A binder for this site on the DUF4298 domain-containing protein from Lachnospiraceae faces a mixed, largely helical surface, where aromatic rings lie among many acidic side chains and a few lysines. The chemical problem is to cover the rings without stripping water from the charged groups and leaving them unpaired.

Target sequence: MKNRFKNRLAAESVPQRIYQMEAILDAAVQKMDALEKKIGEYKEYQAKIAELEAYYTSQQWKEDFAMDEEGKLPTRLKRGVLSEDGIYNMLERNKELMNRIGK

Starting design, an 80-residue minibinder: MEEALREVERLVRQAEYLVRVYPDKDAEFVLERLRRLMRRVEEAVRENPGLERDPRFRALASRLEDLYEEVVRRVERLRA

This is the structural model for those sequences.
């Protein structure tokens, strides 16, 4: 009787705070793991960003920029890469993000 | 006002980048890019007239003028 009563009280008295804190811990670990994966993927993407910077500083970009200025490109073409500062603004934002990440 | 100053700072940093990364043979292209950046700075002043009185703006504007003059010298060397 005494042990059954104690076991029932233990089950009924399991503090809800422990369940809530465990859920927070699990979610925090999952969020940290996801963030680390995304940071790793973003660091690998730096090679593509470097390719984009090489294009921005190339003779080809000068020619493509001139074609856009002359109205020779289709109006439906998405061409943010040919704006005067689109690629540059991305490069500056990337530098800030990589600094925050700590490289 | 602080937003306008940050925009001018970004424009001047872009000018520094363009002057650094393009070879001297592209100096006429860089000069035109700088003229476009300078017009955007003028637009920022029109939208915020008090900006011209800010010492930080005056330093940025002076730097932009120095970059422009450097590129003009590069163009002159190419035409010589």
């Amino acid at each position: 009787m005494k042990n059954r009563f104690k076991n029932r009280l233990a089950a009924e008295s399991v503090p809800q705070r422990i369940y809530q804190m465990e859920a927070i811990l699990d979610a925090a670990v999952q969020k940290m793991d996801a963030l680390e994966k995304k940071i790793g993927e973003y660091k690998e993407y730096q090679a593509k960003i470097a390719e984009l910077e090489a294009y921005y500083t190339s003779q080809q970009w000068k020619e493509d920029f001139a074609m856009d200025e002359e109205g020779k490109l289709p109006t439906r073409l998405k061409r943010g890469v040919l704006s005067e500062d689109g690629i540059y603004n991305m490069l500056e934002r990337n530098k800030e993000l990589m600094n925050r990440i700590g490289k | 006002m602080e937003e306008a100053l940050r925009e001018v700072e970004r424009l001047v940093r872009q000018a520094e980048y363009l002057v650094r990364v393009y070879p001297d043979k592209d100096a006429e292209f860089v000069l035109e890019r700088l003229r476009r950046l300078m017009r955007r700075v003028e637009e920022a002043v029109r939208e915020n007239p008090g900006l011209e009185r800010d010492p930080r703006f005056r330093a940025l504007a002076s730097r932009l003028e120095d970059l422009y003059e450097e590129v003009v010298r590069r163009v002159e060397r190419l035409r010589a």

All structures are computed, and each effect comes from comparing modelled interfaces, with nothing measured. Each variant is made from and compared with the parent, the best design so far. Residues belong to the binder unless marked as the target's.

## Variant 1

For p.Tyr22Asp + p.Phe29Leu, the predicted effect is negative. The replacements remove aromatic rings from the loop after helix 1 and from helix 2. Neither the starting design nor the variant can be placed reliably on the target, so contacts offer no explanation.

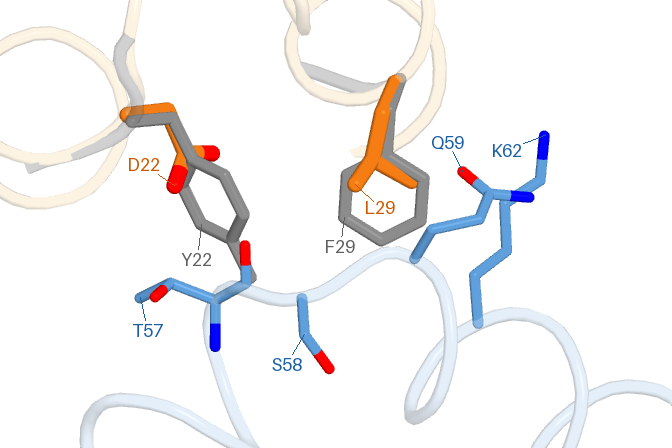
Overlay of p.Tyr22Asp + p.Phe29Leu near target Thr57, Ser58, Gln59 and Lys62, with old side chains gray, new ones orange and target residues blue. Throughout, dashed lines are the polar contacts of just the one model drawn; the text follows the consensus of the predictions, so the two can differ.

## Variant 2

The combination p.Arg10Ile + p.Tyr17Phe + p.Tyr22Gln + p.Asp26His has a negative predicted effect. Helix 1 gives up a charge and a hydroxyl, and the loop loses its tyrosine and an acid. The binder's placement remains uncertain.

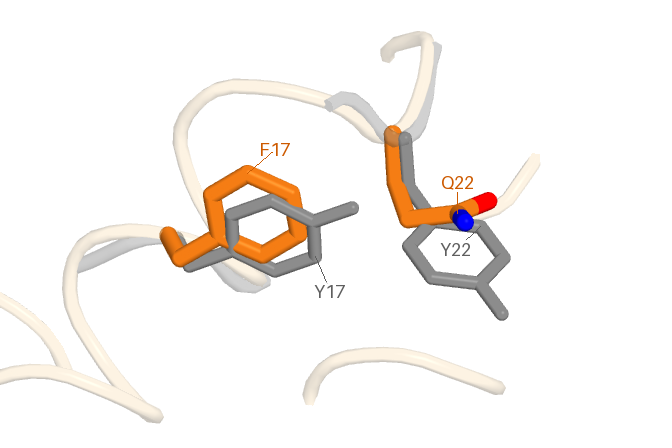
Overlay of old and new side chains for p.Tyr17Phe + p.Tyr22Gln.

## Variant 3

With p.Glu32Tyr in helix 2, the predicted effect is neutral. The variant does adopt a defined pose, in which Tyr32 lies against target Glu69 and hydrogen-bonds to it, but it fares about as well as the parent and is not kept.

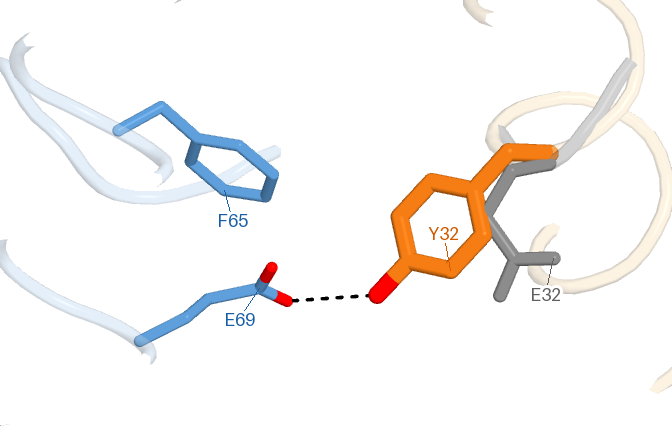
The replacement p.Glu32Tyr beside target Phe65 and Glu69.

## Variant 4

The predicted effect of p.Asp26Glu + p.Phe29Trp + p.Arg33Asp is negative. A longer loop acid, with a larger ring and a reversed charge on helix 2, yields no dependable interface to interpret.

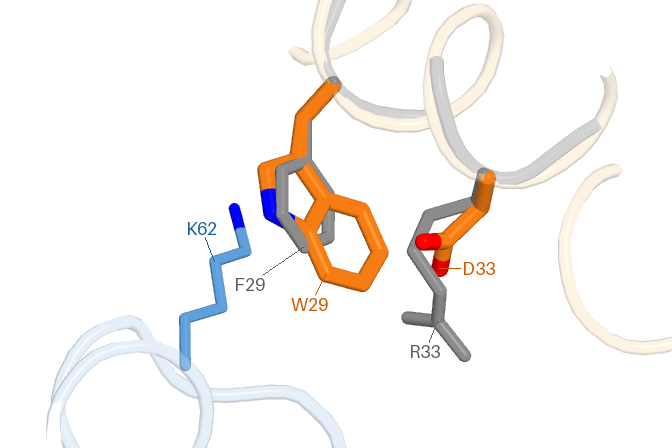
Overlay of p.Phe29Trp + p.Arg33Asp near target Lys62.

## Variant 5

Together, p.Gln14Glu + p.Tyr17Arg + p.Tyr22Arg give a negative predicted effect. Neutral side chains in helix 1 and the loop become charged, and the docking geometry stays unresolved.

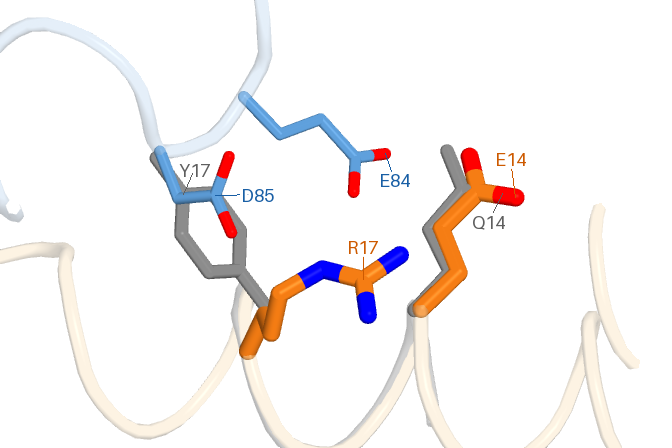
Overlay of p.Gln14Glu + p.Tyr17Arg near target Glu84 and Asp85.

## Variant 6

For p.Gln14Arg + p.Tyr17His + p.Asp26Glu + p.Arg36Asp, the predicted effect is again negative. Helix 1 gains positive charge and helix 2 loses it, but without a trustworthy pose the cause is unclear. The starting design remains the parent.

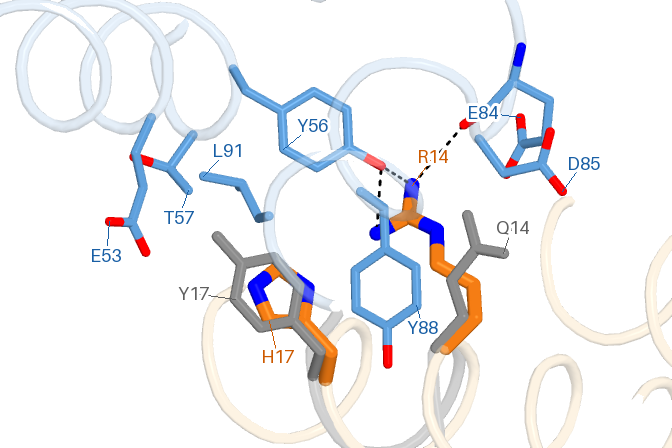
The replacements p.Gln14Arg + p.Tyr17His among target Glu53, Tyr56, Glu84, Asp85 and Tyr88.

## Variant 7

The set p.Gln14Trp + p.Tyr22Trp + p.Arg35Glu + p.Glu47Arg has a positive predicted effect and becomes the parent. The binder now has a defined position. On helix 1, Trp14 hydrogen-bonds to target Tyr56 and rests against target Glu84, Asp85 and Tyr88, while Trp22 in the loop covers target Thr57, Ser58 and Lys62.

Glu35 and Arg47 on helix 2 make no lasting contact with the target. The broad indole rings plausibly anchor separate parts of the site, although no replacement is tested alone.

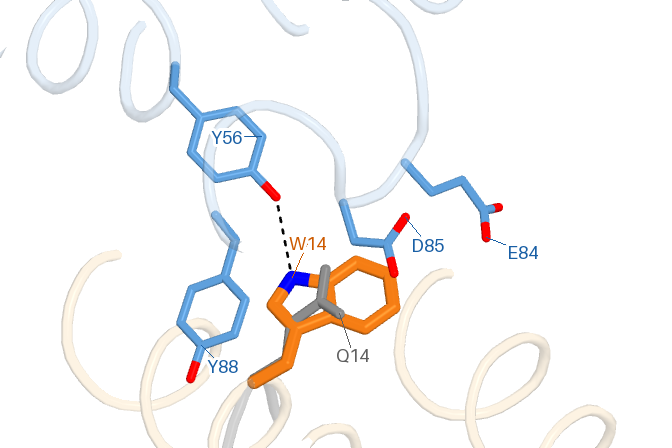
The replacement p.Gln14Trp with target Tyr56, Glu84, Asp85 and Tyr88.

## Variant 8

Adding p.Glu32Tyr + p.Arg33Ile + p.Glu65Arg produces a positive predicted effect, and all three are carried forward. On helix 2, Tyr32 hydrogen-bonds to target Glu69, where the glutamate had no stable partner. Ile33 keeps the arginine's contact with target Phe65, a natural match for a nonpolar side chain, but gives up its salt bridge to target Glu84. Arg65 on helix 4 stays out of the interface.

Elsewhere, Trp22 gains target Tyr56 and Trp61, Tyr17 exchanges target Thr57 for Leu91, and Arg10 and Arg13 lose, respectively, packing against target Asn89 and a salt bridge to target Glu92. Since p.Glu32Tyr alone is neutral in the starting design, the gain may depend on its companions or on the new parent.

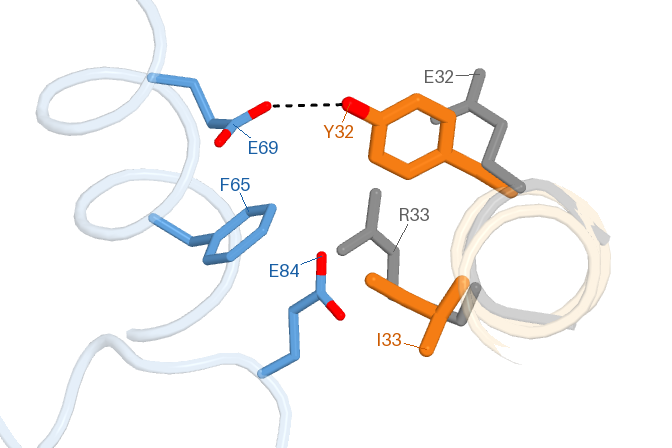
The replacements p.Glu32Tyr + p.Arg33Ile with target Phe65, Glu69 and Glu84.

## Variant 9

With p.Arg13Phe + p.Tyr17Ile + p.Leu18Ala + p.Arg40Leu, the predicted effect is strongly negative, and no reliable pose remains. In the parent, Tyr17 on helix 1 hydrogen-bonds to target Glu53 and nestles against target Tyr56, Tyr88 and Leu91, while Arg40 on helix 2 pairs with target Glu84 and Asp85. Aliphatic side chains cannot supply those polar bonds. This probably matters more than the changes at Arg13 and Leu18, which only graze the target.

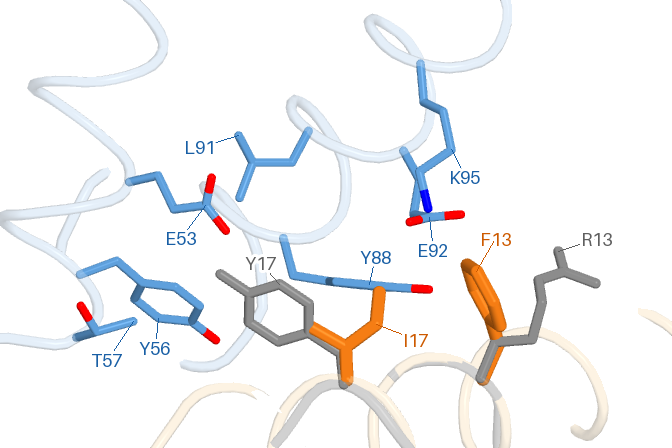
The replacements p.Arg13Phe + p.Tyr17Ile, laid onto the parent's pose, near target Glu53, Tyr56, Tyr88 and Glu92.

## Variant 10

The predicted effect of p.Trp14Asn + p.Leu18Met + p.Arg36Lys + p.Arg40Asn is positive, making this the parent. Asn14 preserves the hydrogen bond to target Tyr56 and contact with target Asp85 and Tyr88, so a large ring appears dispensable here. Flexible Met18 settles against target Tyr56, which leucine only brushed.

On helix 2, Lys36 keeps the salt bridge to target Glu69, drops the one to target Glu84 and adds contact with target Phe65. Asn40 substitutes a hydrogen bond to target Glu84 for the arginine's ion pairs. Along helix 1, Arg13 gains packing with target Tyr88, as do Tyr17 and Val21 with target Thr57, while Arg10 releases its bonds to target Asp85 and Asn89 and Tyr17 leaves target Leu91. A closer fit may outweigh the lost salt bridges.

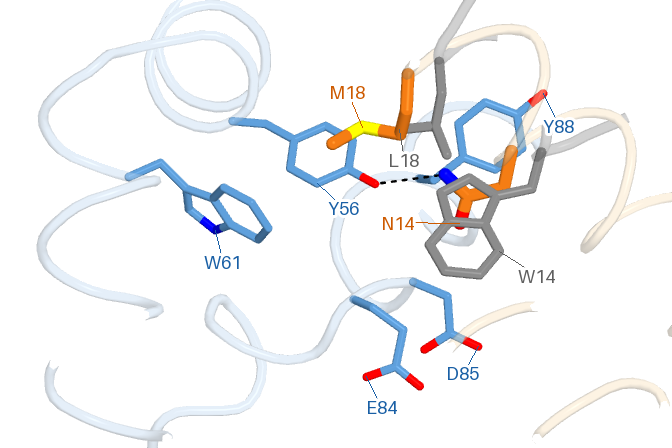
The replacements p.Trp14Asn + p.Leu18Met with target Tyr56, Trp61, Glu84, Asp85 and Tyr88.

## Variant 11

For p.Asn14Gln + p.Lys36His + p.Leu37Phe, the predicted effect is large and negative, and the placement becomes uncertain. Glutamine lengthens the amide that bonds to target Tyr56, mostly uncharged histidine is a poor substitute for lysine beside target Glu69, and phenylalanine adds bulk where Leu37 on helix 2 meets target Glu84. Any of these could contribute.

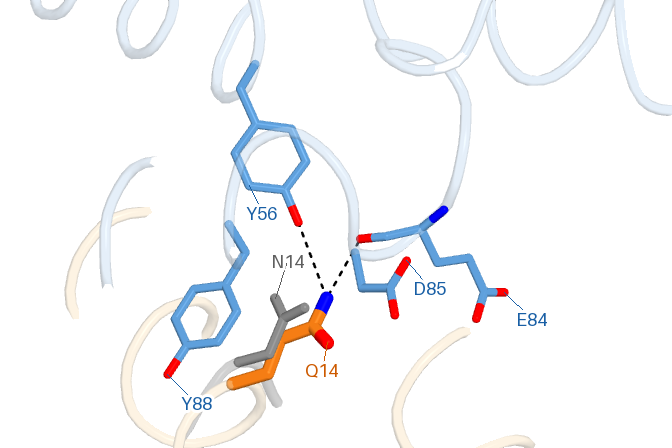
The replacement p.Asn14Gln with target Tyr56, Glu84, Asp85 and Tyr88.

## Variant 12

On its own, p.Asp26Pro has a strongly negative predicted effect, leaving no well-defined complex. Asp26 in the parent's loop forms a salt bridge with target Lys62. Proline both removes that charge and restricts the backbone, so either the lost pair or a distorted loop may be responsible.

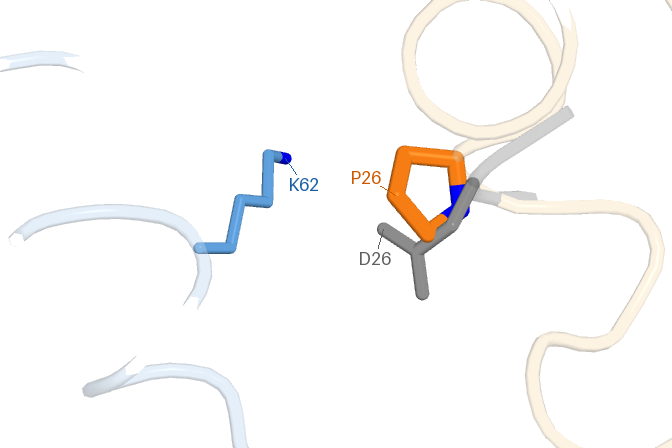
The replacement p.Asp26Pro beside target Lys62.

## Variant 13

The pair p.Arg13Glu + p.Lys36Phe gives a negative predicted effect. Where Arg13 lay against target Tyr88, Glu13 brings a like charge close to target Glu92. Phe36 touches target Phe65, Glu69 and Glu84 but cannot form lysine's salt bridge, and Phe29 and Tyr32 lose packing with target Phe65 and Glu69, respectively. Both replacements plausibly worsen the charge match with this acidic surface.

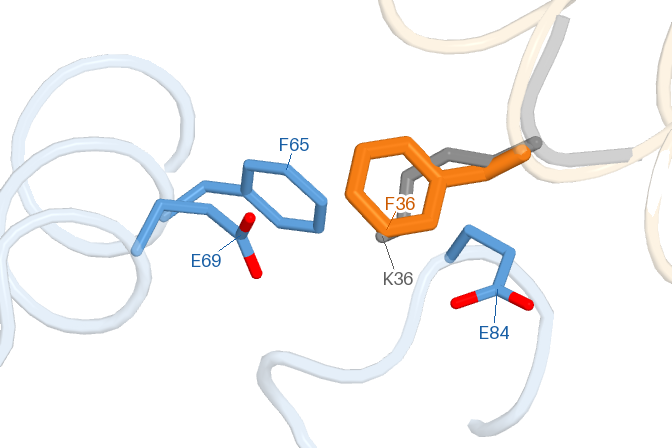
The replacement p.Lys36Phe with target Phe65, Glu69 and Glu84.

## Variant 14

With p.Leu34Val + p.Tyr68Glu, the predicted effect is positive, and both are retained. These positions, on helices 2 and 4, have no persistent target contact before or after, so contacts do not explain the gain.

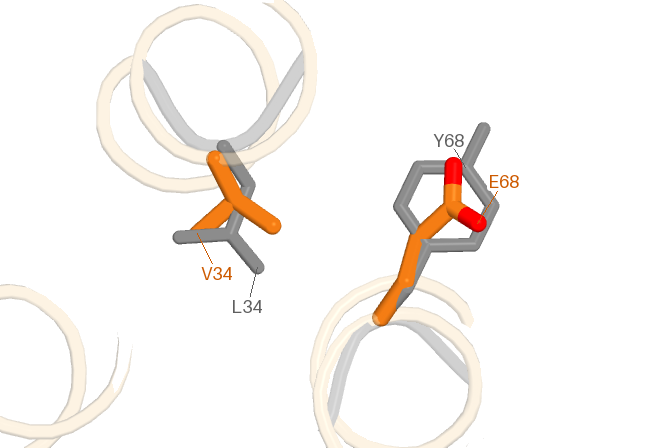
Old and new side chains for p.Leu34Val + p.Tyr68Glu.

## Variant 15

The predicted effect of p.Arg10Asp + p.Leu11Ala + p.Tyr17Trp + p.Lys36Ala is strongly negative, and the binder can no longer be positioned with confidence. Alanine removes the salt bridges that Lys36 makes to target Glu69 and Glu84 in this parent. Trp17 is bulkier than tyrosine and lacks its hydroxyl for target Glu53. These seem likelier causes than losing the glancing contacts of Arg10 and Leu11 on helix 1, although the new acid may also be repelled.

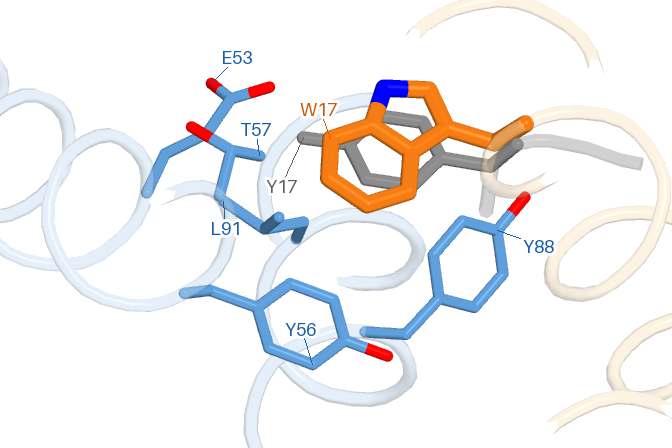
The replacement p.Tyr17Trp, laid onto the parent's pose, among target Glu53, Tyr56, Thr57, Tyr88 and Leu91.

## Variant 16

The single replacement p.Arg10Ile has a positive predicted effect and enters the parent. Arg10 only skims target Tyr88 and Asn89, whereas Ile10 sits against target Tyr88 and Glu92. Arg6 gains a salt bridge to target Glu92 and Asn40 a hydrogen bond to target Asp85, which Asn14 no longer touches.

A compact nonpolar side chain seems to suit the target's ring. The same replacement appears in the unfavorable variant 2, but with other changes and no established interface.

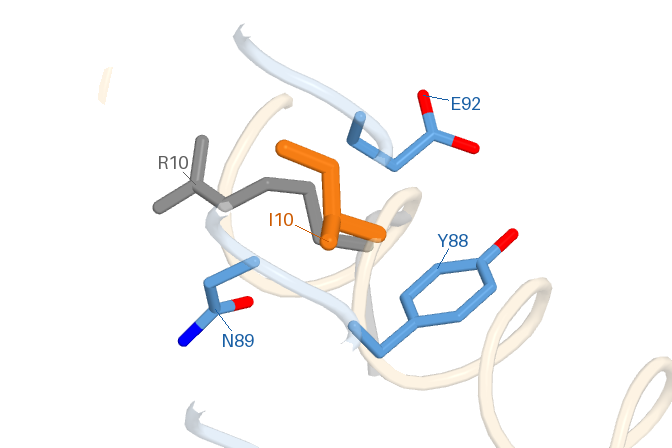
The replacement p.Arg10Ile with target Tyr88, Asn89 and Glu92.

## Variant 17

For p.Val21Ala + p.Asp26Glu + p.Phe29Tyr + p.Leu37Phe, the predicted effect is sharply negative. Ala21 and Glu26 keep their respective contacts with target Thr57 and Lys62, and Phe37 adds target Asp85 to Glu84. However, Phe29 spans target Trp61, Lys62 and Phe65, while Tyr29 retains only the lysine.

Tyr32 also loses target Phe65, Ile33 loses target Trp61, and Arg6 loses its salt bridge to target Glu92. Poorer coverage of the aromatic patch is a likely cause, though it cannot be assigned to the added hydroxyl alone.

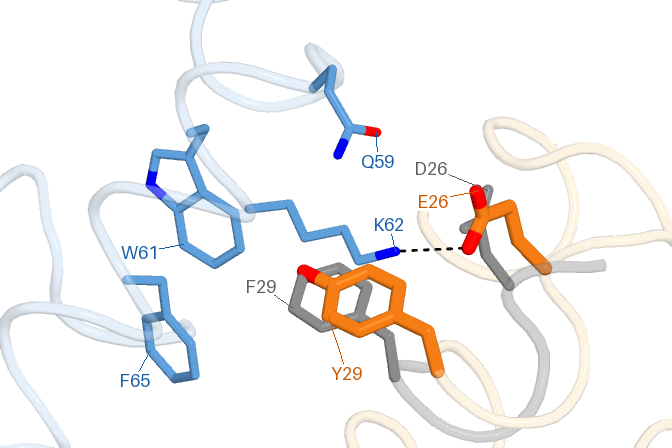
The replacements p.Asp26Glu + p.Phe29Tyr with target Gln59, Trp61, Lys62 and Phe65.

## Variant 18

Combining p.Tyr17Arg + p.Lys36Arg + p.Asn40Arg has a strongly negative predicted effect. New salt bridges link Arg17 to target Glu53, Arg36 to target Glu84, and Arg40 to target Glu84 and Asp85, yet position 17 loses its packing against target Tyr56 and Thr57. Extra ion pairs apparently cannot replace the ring's fit, and the longer side chains on helix 2 may carry a cost too.

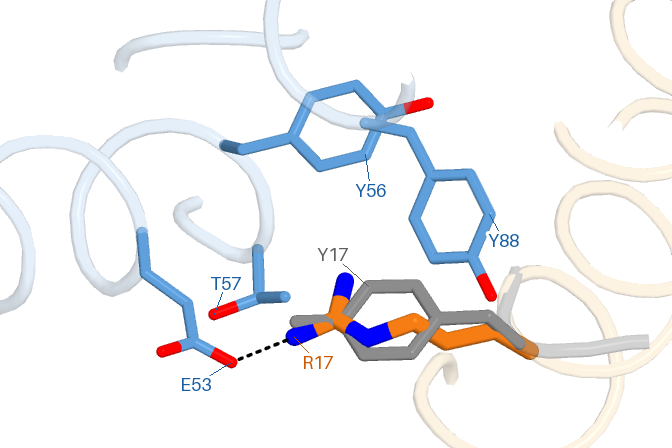
The replacement p.Tyr17Arg with target Glu53, Tyr56, Thr57 and Tyr88.

## Variant 19

With p.Asn14His + p.Trp22Tyr + p.Tyr32Lys + p.Lys36Arg, the predicted effect is large and negative. His14 and Tyr22 add hydrogen bonds to the target backbone at Glu84 and Tyr56, and Lys32 and Arg36 add salt bridges to target Glu69 and Glu84, respectively. Meanwhile, position 22 loses target Ser58, position 32 loses target Phe65, Ile10 and Arg13 come away from target Tyr88, and Arg6 no longer pairs with target Glu92. Again, added polar bonds seem not to repay lost packing.

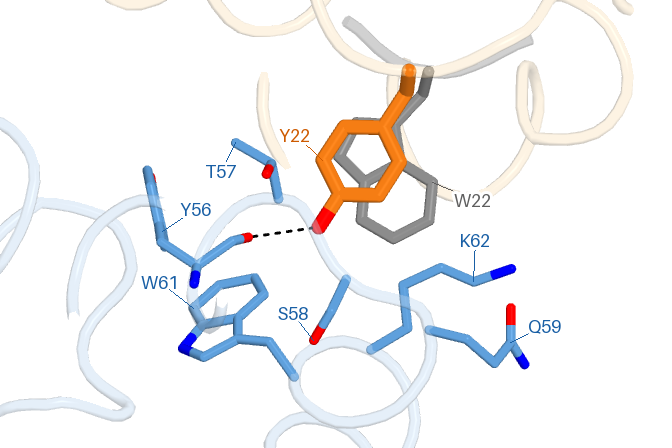
The replacement p.Trp22Tyr with target Tyr56, Thr57, Ser58, Trp61 and Lys62.

## The resulting interface

Variant 16 is the best design overall, with a confidently modelled interface and a large positive predicted effect relative to the start.

Final sequence: MEEALREVEILVRNAEYMVRVWPDKDAEFVLYIVEKLMRNVEEAVRRNPGLERDPRFRALASRLRDLEEEVVRRVERLRA

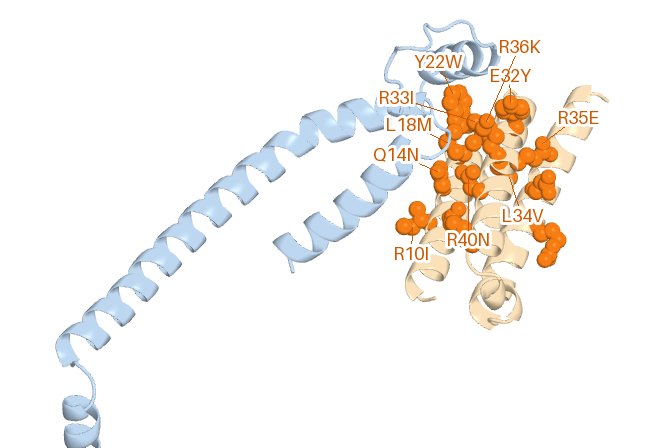
The final complex, with the target pale blue, the binder pale orange and side chains that differ from the start as orange spheres.

The predictions favor a binder that covers both aromatic patches of the target. Around target Tyr56 and Tyr88, helix 1 offers nonpolar Ile10 and Met18, a small hydrogen-bonding amide at Asn14, and Tyr17, whose ring packs while it bonds to target Glu53. Over target Trp61 and Phe65, helix 2 offers hydrophobic Phe29 and Ile33, with Tyr32 reaching from target Phe65 to Glu69. The connecting loop supplies a broad ring, Trp22, and an acid, Asp26, for target Lys62.

At the edges, the favored partners are Arg6 and Arg13 for target Glu92, Lys36 for target Glu69, and neutral Asn40 for target Glu84 and Asp85. Most of these preferences are inferred from grouped replacements. The predictions argue against proline at 26, an acid at 13, losing Tyr17 or the charge at 36, and trading ring packing for additional salt bridges.